# Designing a nanobody against an alpha galactosidase beta sandwich domain

The target was the alpha galactosidase C-terminal beta sandwich domain-containing protein from Paenibacillus antibioticophila.

Target sequence: MLVRVLADGDLAIGFFNLSDGQREISLQFWDLGLPYASGFSLSLKDCWTNEELGVYTERFAPTVPAHDCLVVRAKLVRR

Starting nanobody, numbered sequentially along the chain: QVQLVESGGSLVQPGGSLRLSCAASGRTDSIKVVGWFRQAPGKEREFVAAITLDGGKTNYADSAKGRFTLSRDNTKNTVYLQMNSLKPDDTAVYYCAARNYPLSRYREGSFAYWGQGTQVTVSS

A model of the two together, with the target as the first chain:
Amino acid sequence: MLVRVLADGDLAIGFFNLSDGQREISLQFWDLGLPYASGFSLSLKDCWTNEELGVYTERFAPTVPAHDCLVVRAKLVRR
Amino acid sequence: QVQLVESGGSLVQPGGSLRLSCAASGRTDSIKVVGWFRQAPGKEREFVAAITLDGGKTNYADSAKGRFTLSRDNTKNTVYLQMNSLKPDDTAVYYCAARNYPLSRYREGSFAYWGQGTQVTVSS
Repeated sequence: MLVRVLADGDLAIGFFNLSDGQREISLQFWDLGLPYASGFSLSLKDCWTNEELGVYTERFAPTVPAHDCLVVRAKLVRR
Repeated sequence: QVQLVESGGSLVQPGGSLRLSCAASGRTDSIKVVGWFRQAPGKEREFVAAITLDGGKTNYADSAKGRFTLSRDNTKNTVYLQMNSLKPDDTAVYYCAARNYPLSRYREGSFAYWGQGTQVTVSS
């Protein structure tokens, strides 16, 4: 999993599965400095299509198929 | 971990109807998209229809529009594919697939969980 801070303060987050089987790739928001107590959630969009995945709190854990990826743009939102 | 079991496949005459079921077990609260795919002999697996479980948004392949309808039973963790006006070209093994994040991505490689398939044969 790769995380990159963008110029506008959003995050680009890539969930890459290079293995031959599906993998759950868990992102705990406390690892980003965003525990529940921070008051922030993340609004996620697909970087390819801009389709919304929704608003997530504390964690996001996609199960990524073999040899596939999910790349999202995350915007911090105050709860 | 999610397990999917399809049922309802059988032999039917042209013009007939079938309802396929996809029953989910395990971490079913994590499922966000359920899709149906099919594979006819000698062909690649192709998308048929999908439903996003939050909000009930559906999407259908052109071959399914107007003839197939997705629905869901919230109390049974089951998604149904109602297939009407069946044609010989609909003969295939039908697979249920699922994913634990929403998106309008319907290529087979974007689904992590798969059932074993159920045979549908449309023949006179």

All structures and binding outcomes here were predicted computationally, not measured.

## Candidate 1: Ser104Trp

Ser104, in the nanobody's CDR3 loop, hydrogen-bonded to the target's Glu51 through both backbone and side chain. With tryptophan there, the design was predicted to bind far more weakly. No reliable pose emerged, perhaps because a rigid, bulky ring suited this polar spot poorly.

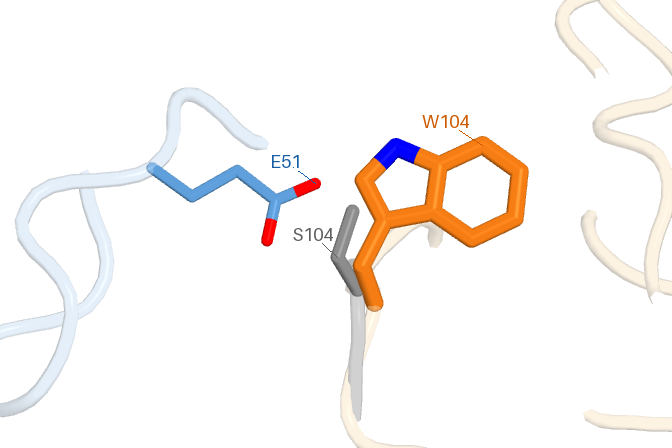
Ser104Trp beside Glu51, with the old side chain gray, the new one orange and target residues blue. The close-ups each come from a single predicted structure, whose polar contacts are dashed; the text counts only contacts that most of the models share.

## Candidate 2: Ala112Ser/Tyr113Phe

Both original CDR3 residues rested against the target's Gln22 and Thr63, and Tyr113 also hydrogen-bonded to Thr63. The pair of mutations was computed to be favorable and gave the new template. Phe113 kept the packing without the hydrogen bond, while Ser112 bonded to Thr63's backbone. Neither mutation could be credited alone.

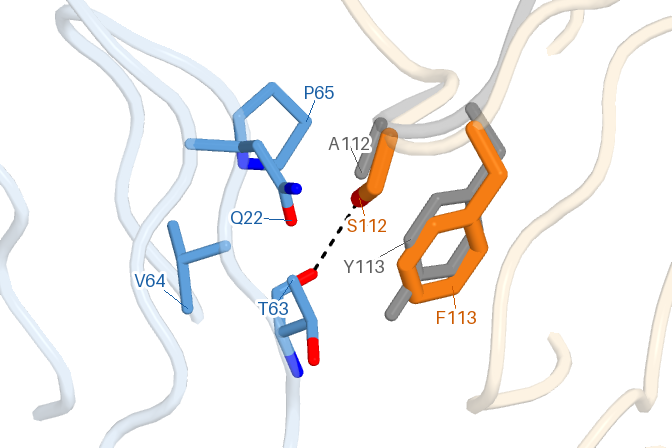
Ala112Ser/Tyr113Phe with the target's Gln22 and Thr63.

## Candidate 3: Tyr101Trp

Tyr101 in CDR3 lay against the target's hydrophobic Phe60, Pro62 and Leu70. This candidate was expected to be a much weaker binder than the template. Tryptophan bonded to the backbone of target Thr63 but lost Phe60, and the nanobody's Phe113 lost its packing. The larger ring probably fitted the patch badly.

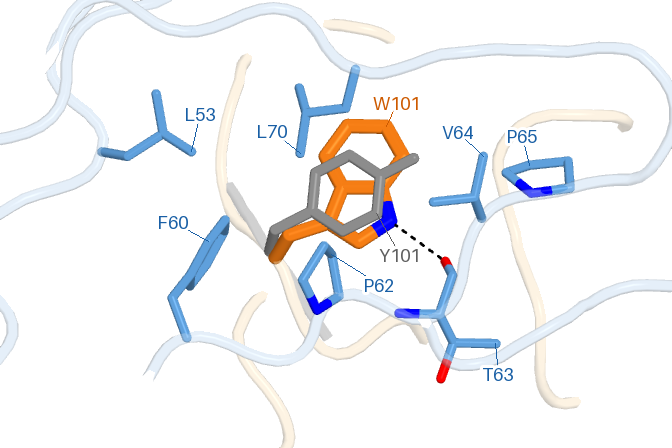
Tyr101Trp among the target's Phe60, Pro62, Thr63 and Leu70.

## Candidate 4: Ser110Trp

Ser110, also in CDR3, only grazed the target's Pro65 and Asp68. The tryptophan variant was predicted to bind more tightly and became the template. In a shifted pose, Trp110 covered the target's Val64, Pro65, Asp68 and Leu70, likely burying nonpolar surface that serine could not reach. The nanobody's Tyr101 also gained packing with target Leu53 and a hydrogen bond to Thr63's backbone.

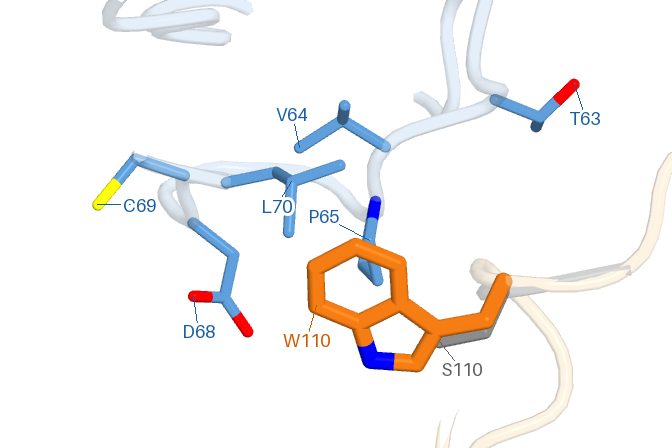
Ser110Trp near the target's Val64, Pro65, Asp68 and Leu70, with the old binder overlaid on the new pose.

## Candidate 5: Tyr101Ala

The template's Tyr101 now touched the target's Leu53, Phe60 and Pro62, besides bonding to Thr63's backbone. Cutting it back to alanine was computed to be strongly unfavorable. Ala101 made no lasting contact, presumably because a methyl group could neither span the patch nor supply the hydrogen bond.

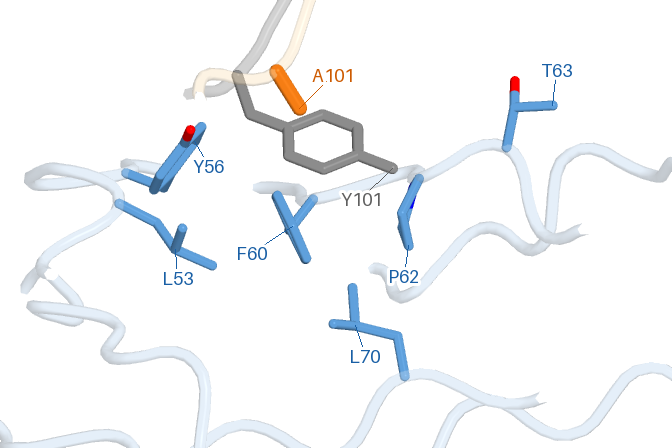
Tyr101Ala with the target's Leu53, Phe60, Pro62 and Thr63.

## Candidate 6: Asn100Ser/Arg105Val

In CDR3, Asn100 brushed the target's Tyr56, while Arg105 formed a salt bridge with target Asp46 and a hydrogen bond to Cys69's backbone. The double mutant was predicted to bind much more weakly. Ser100 remained peripheral, and Val105 held no stable contact. Losing arginine's charge and reach was the likelier cause, though the mutations were not tested separately.

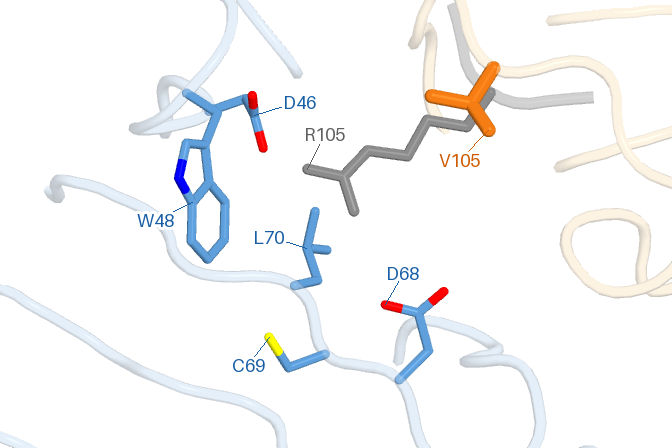
Arg105Val near the target's Asp46 and Cys69.

## Candidate 7: Gly109Pro

Gly109 in CDR3 skimmed the target's Gln22, Thr63, Val64 and Pro65. Proline made for an expected weaker binder. It settled against target Pro65, but the nanobody's Arg107 lost its own contact there. The loop may have needed glycine's backbone freedom.

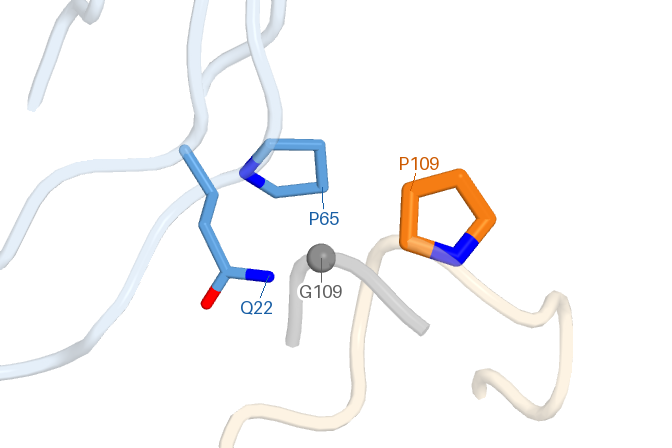
Gly109Pro with the target's Gln22 and Pro65.

## Candidate 8: Trp110Asn

Trp110 sat across the target's Val64, Pro65, Asp68 and Leu70. Replacing it with asparagine was computed to be highly unfavorable. Asn110 hydrogen-bonded to Asp68, but the pose moved and the nanobody's Tyr101 gave up the contacts it had gained in candidate 4. One polar bond apparently could not replace broad packing.

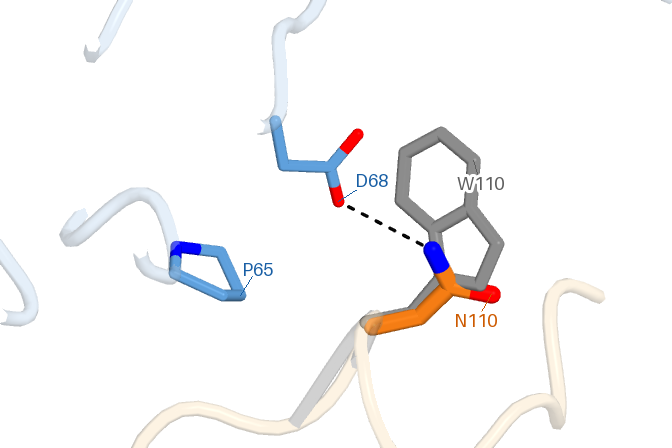
Trp110Asn beside the target's Pro65 and Asp68, with the old binder overlaid on the new pose.

## Candidate 9: Glu108Phe

Glu108 in CDR3 had only marginal contact with the target's Gln22. The phenylalanine variant was expected to be a far weaker binder and had no dependable pose. The contacts did not explain so large a loss.

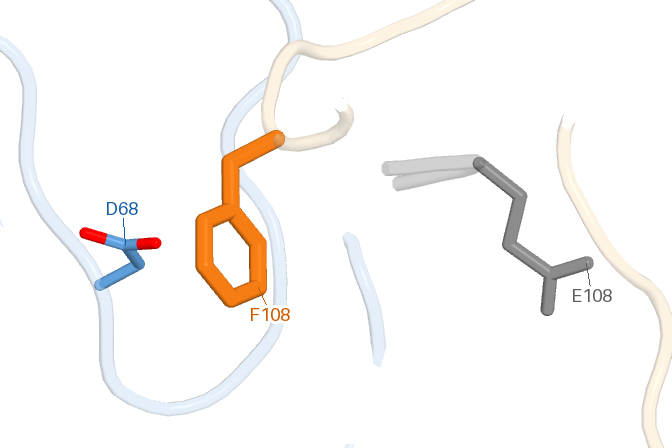
Glu108Phe near the target's Asp68, with the variant overlaid on the earlier pose.

## Candidate 10: Pro102Thr

Pro102 in CDR3 leaned on Leu53, in one of the target's strands. Threonine was computed to be favorable, and this design took over as the template. Thr102 kept the packing and added a backbone-to-backbone hydrogen bond with Leu53, while the nanobody's Asn100 backbone bonded to target Tyr56. Proline lacks an amide hydrogen, so replacing it plausibly let the loop pair with the strand.

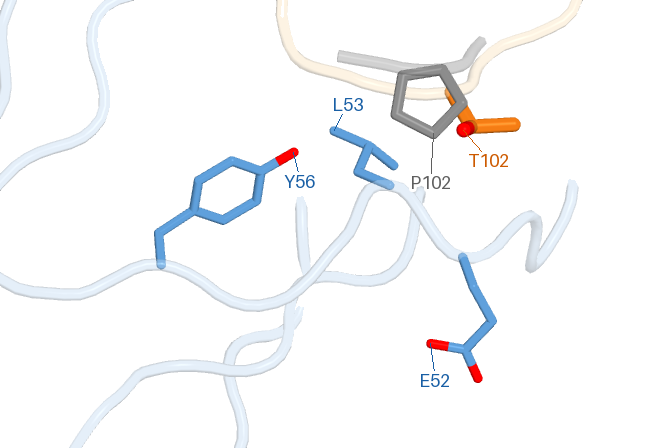
Pro102Thr alongside the target's Glu52, Leu53 and Tyr56.

## Candidate 11: Ser112Leu

The template's Ser112 hydrogen-bonded to the target's Thr63. With leucine in its place, binding was predicted to be much weaker. Leu112 hardly reached Thr63, and the nanobody's backbone bonds to target Leu53 and Tyr56 disappeared. A larger side chain with no hydroxyl may have unseated the loop.

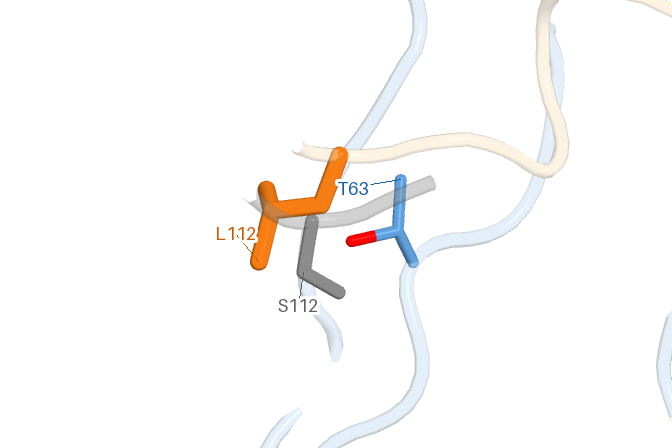
Ser112Leu next to the target's Thr63.

## Candidate 12: Gly109Arg

Gly109 made only glancing contact with the target's Gln22 and Thr63 through Pro65. Arginine here was computed to be very unfavorable. It gained a salt bridge with target Asp68, packing against Pro65 and a bond to Ala66's backbone, yet the nanobody lost hydrogen bonds to target Leu53, Tyr56 and Cys69. As with proline, giving up glycine seemed to cost more elsewhere than it gained locally.

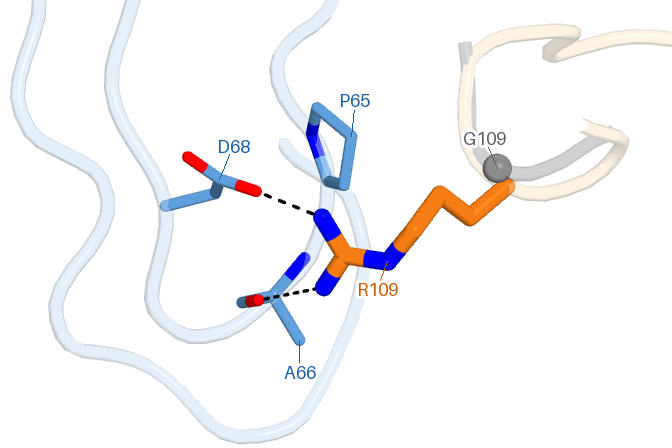
Gly109Arg with the target's Pro65, Ala66 and Asp68, with the old binder overlaid on the new pose.

## Candidate 13: Tyr101Arg

Tyr101 covered the target's Leu53, Phe60 and Pro62 and bonded to Thr63's backbone. The arginine variant was expected to be a far weaker binder. It could not be placed with confidence, and a charged, flexible chain was probably a poor match for this hydrophobic patch.

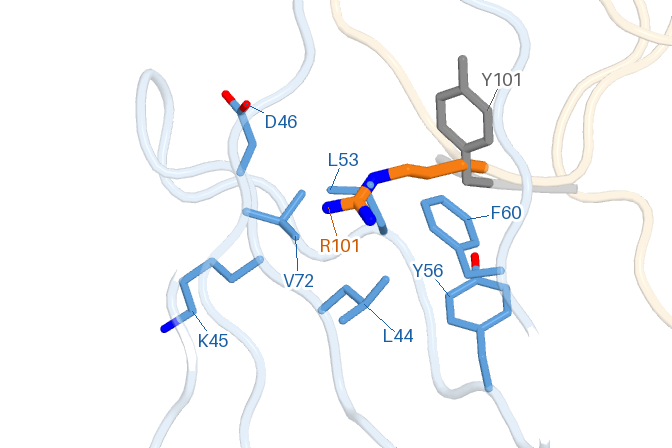
Tyr101Arg near the target's Leu53, Tyr56 and Phe60, with the variant overlaid on the earlier pose.

## Candidate 14: Gly109Ser/Trp110Ser

Gly109 lightly touched the target around Val64 and Pro65, while Trp110 packed against both, along with Asp68 and Leu70. With two serines, the nanobody was predicted to bind far more weakly and found no convincing pose. Either mutation could have contributed, since both positions had already proved sensitive.

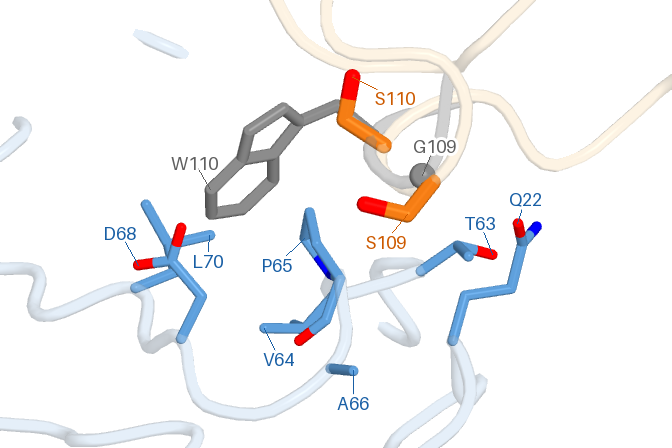
Gly109Ser/Trp110Ser near the target's Val64, Pro65, Asp68 and Leu70, with the variant overlaid on the earlier pose.

## Candidate 15: Ser104Arg

Ser104 still held the target's Glu51 through backbone and side chain. Arginine was predicted to bind about equally well, so the template stayed. Arg104 kept the backbone bond and formed a salt bridge with Glu51, possibly offset by the nanobody's Tyr101 losing its bond to target Thr63. Size alone therefore seemed not to explain the earlier tryptophan result.

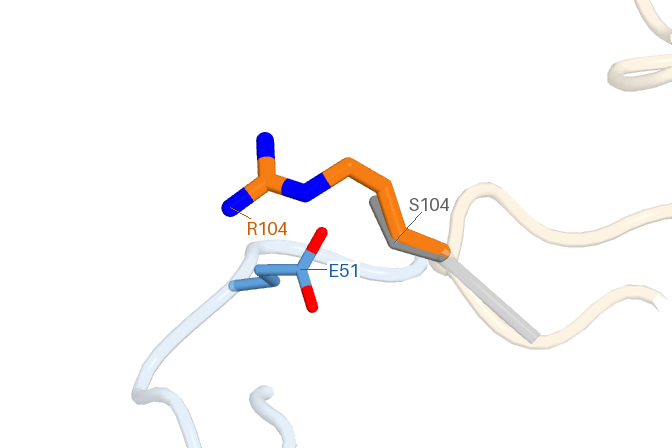
Ser104Arg beside the target's Glu51.

## Candidate 16: Leu103Asn/Arg105Lys

Leu103 in CDR3 nestled against the target's Asp46 and Glu51, and Arg105 engaged both Asp46 and Cys69's backbone. Together, the mutations were computed to be strongly unfavorable. Asn103 traded packing for a hydrogen bond to Asp46, while Lys105 kept the salt bridge but lost Cys69. Retaining the charge was apparently not enough, although either mutation could have been responsible.

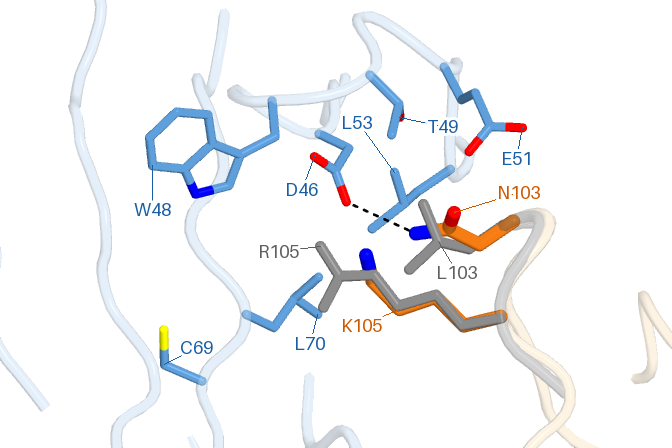
Leu103Asn/Arg105Lys with the target's Asp46, Glu51 and Cys69.

## What the target wants from a binder

Candidate 10 was the best design overall. It carried Pro102Thr/Ser110Trp/Ala112Ser/Tyr113Phe and was predicted to bind far more tightly than the starting nanobody, with a confidently modelled interface.

Final sequence: QVQLVESGGSLVQPGGSLRLSCAASGRTDSIKVVGWFRQAPGKEREFVAAITLDGGKTNYADSAKGRFTLSRDNTKNTVYLQMNSLKPDDTAVYYCAARNYTLSRYREGWFSFWGQGTQVTVSS

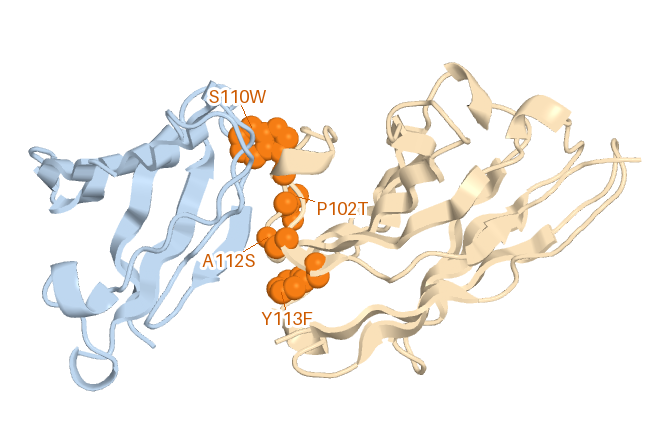
The final complex, with the target pale blue, the nanobody pale orange and side chains that differ from the start as orange spheres.

The predictions favored an interface carried by CDR3, with two aromatic anchors: Tyr101 on the target's Leu53, Phe60 and Pro62, and Trp110 on its Val64, Pro65 and Leu70. Threonine at nanobody position 102 allowed backbone pairing with target Leu53, and a small polar residue at 112 suited target Thr63.

The best design met the target's acidic residues with Arg105 at Asp46, the untested Arg107 at Asp68, and Leu103 packed against Asp46 and Glu51. Position 104 accepted serine or arginine as a partner for Glu51.

The predictions argued against replacing either aromatic anchor or Gly109, and against tryptophan at 104, phenylalanine at 108 or leucine at 112. They also disfavored new local contacts that came at the expense of the loop's existing hydrogen bonds.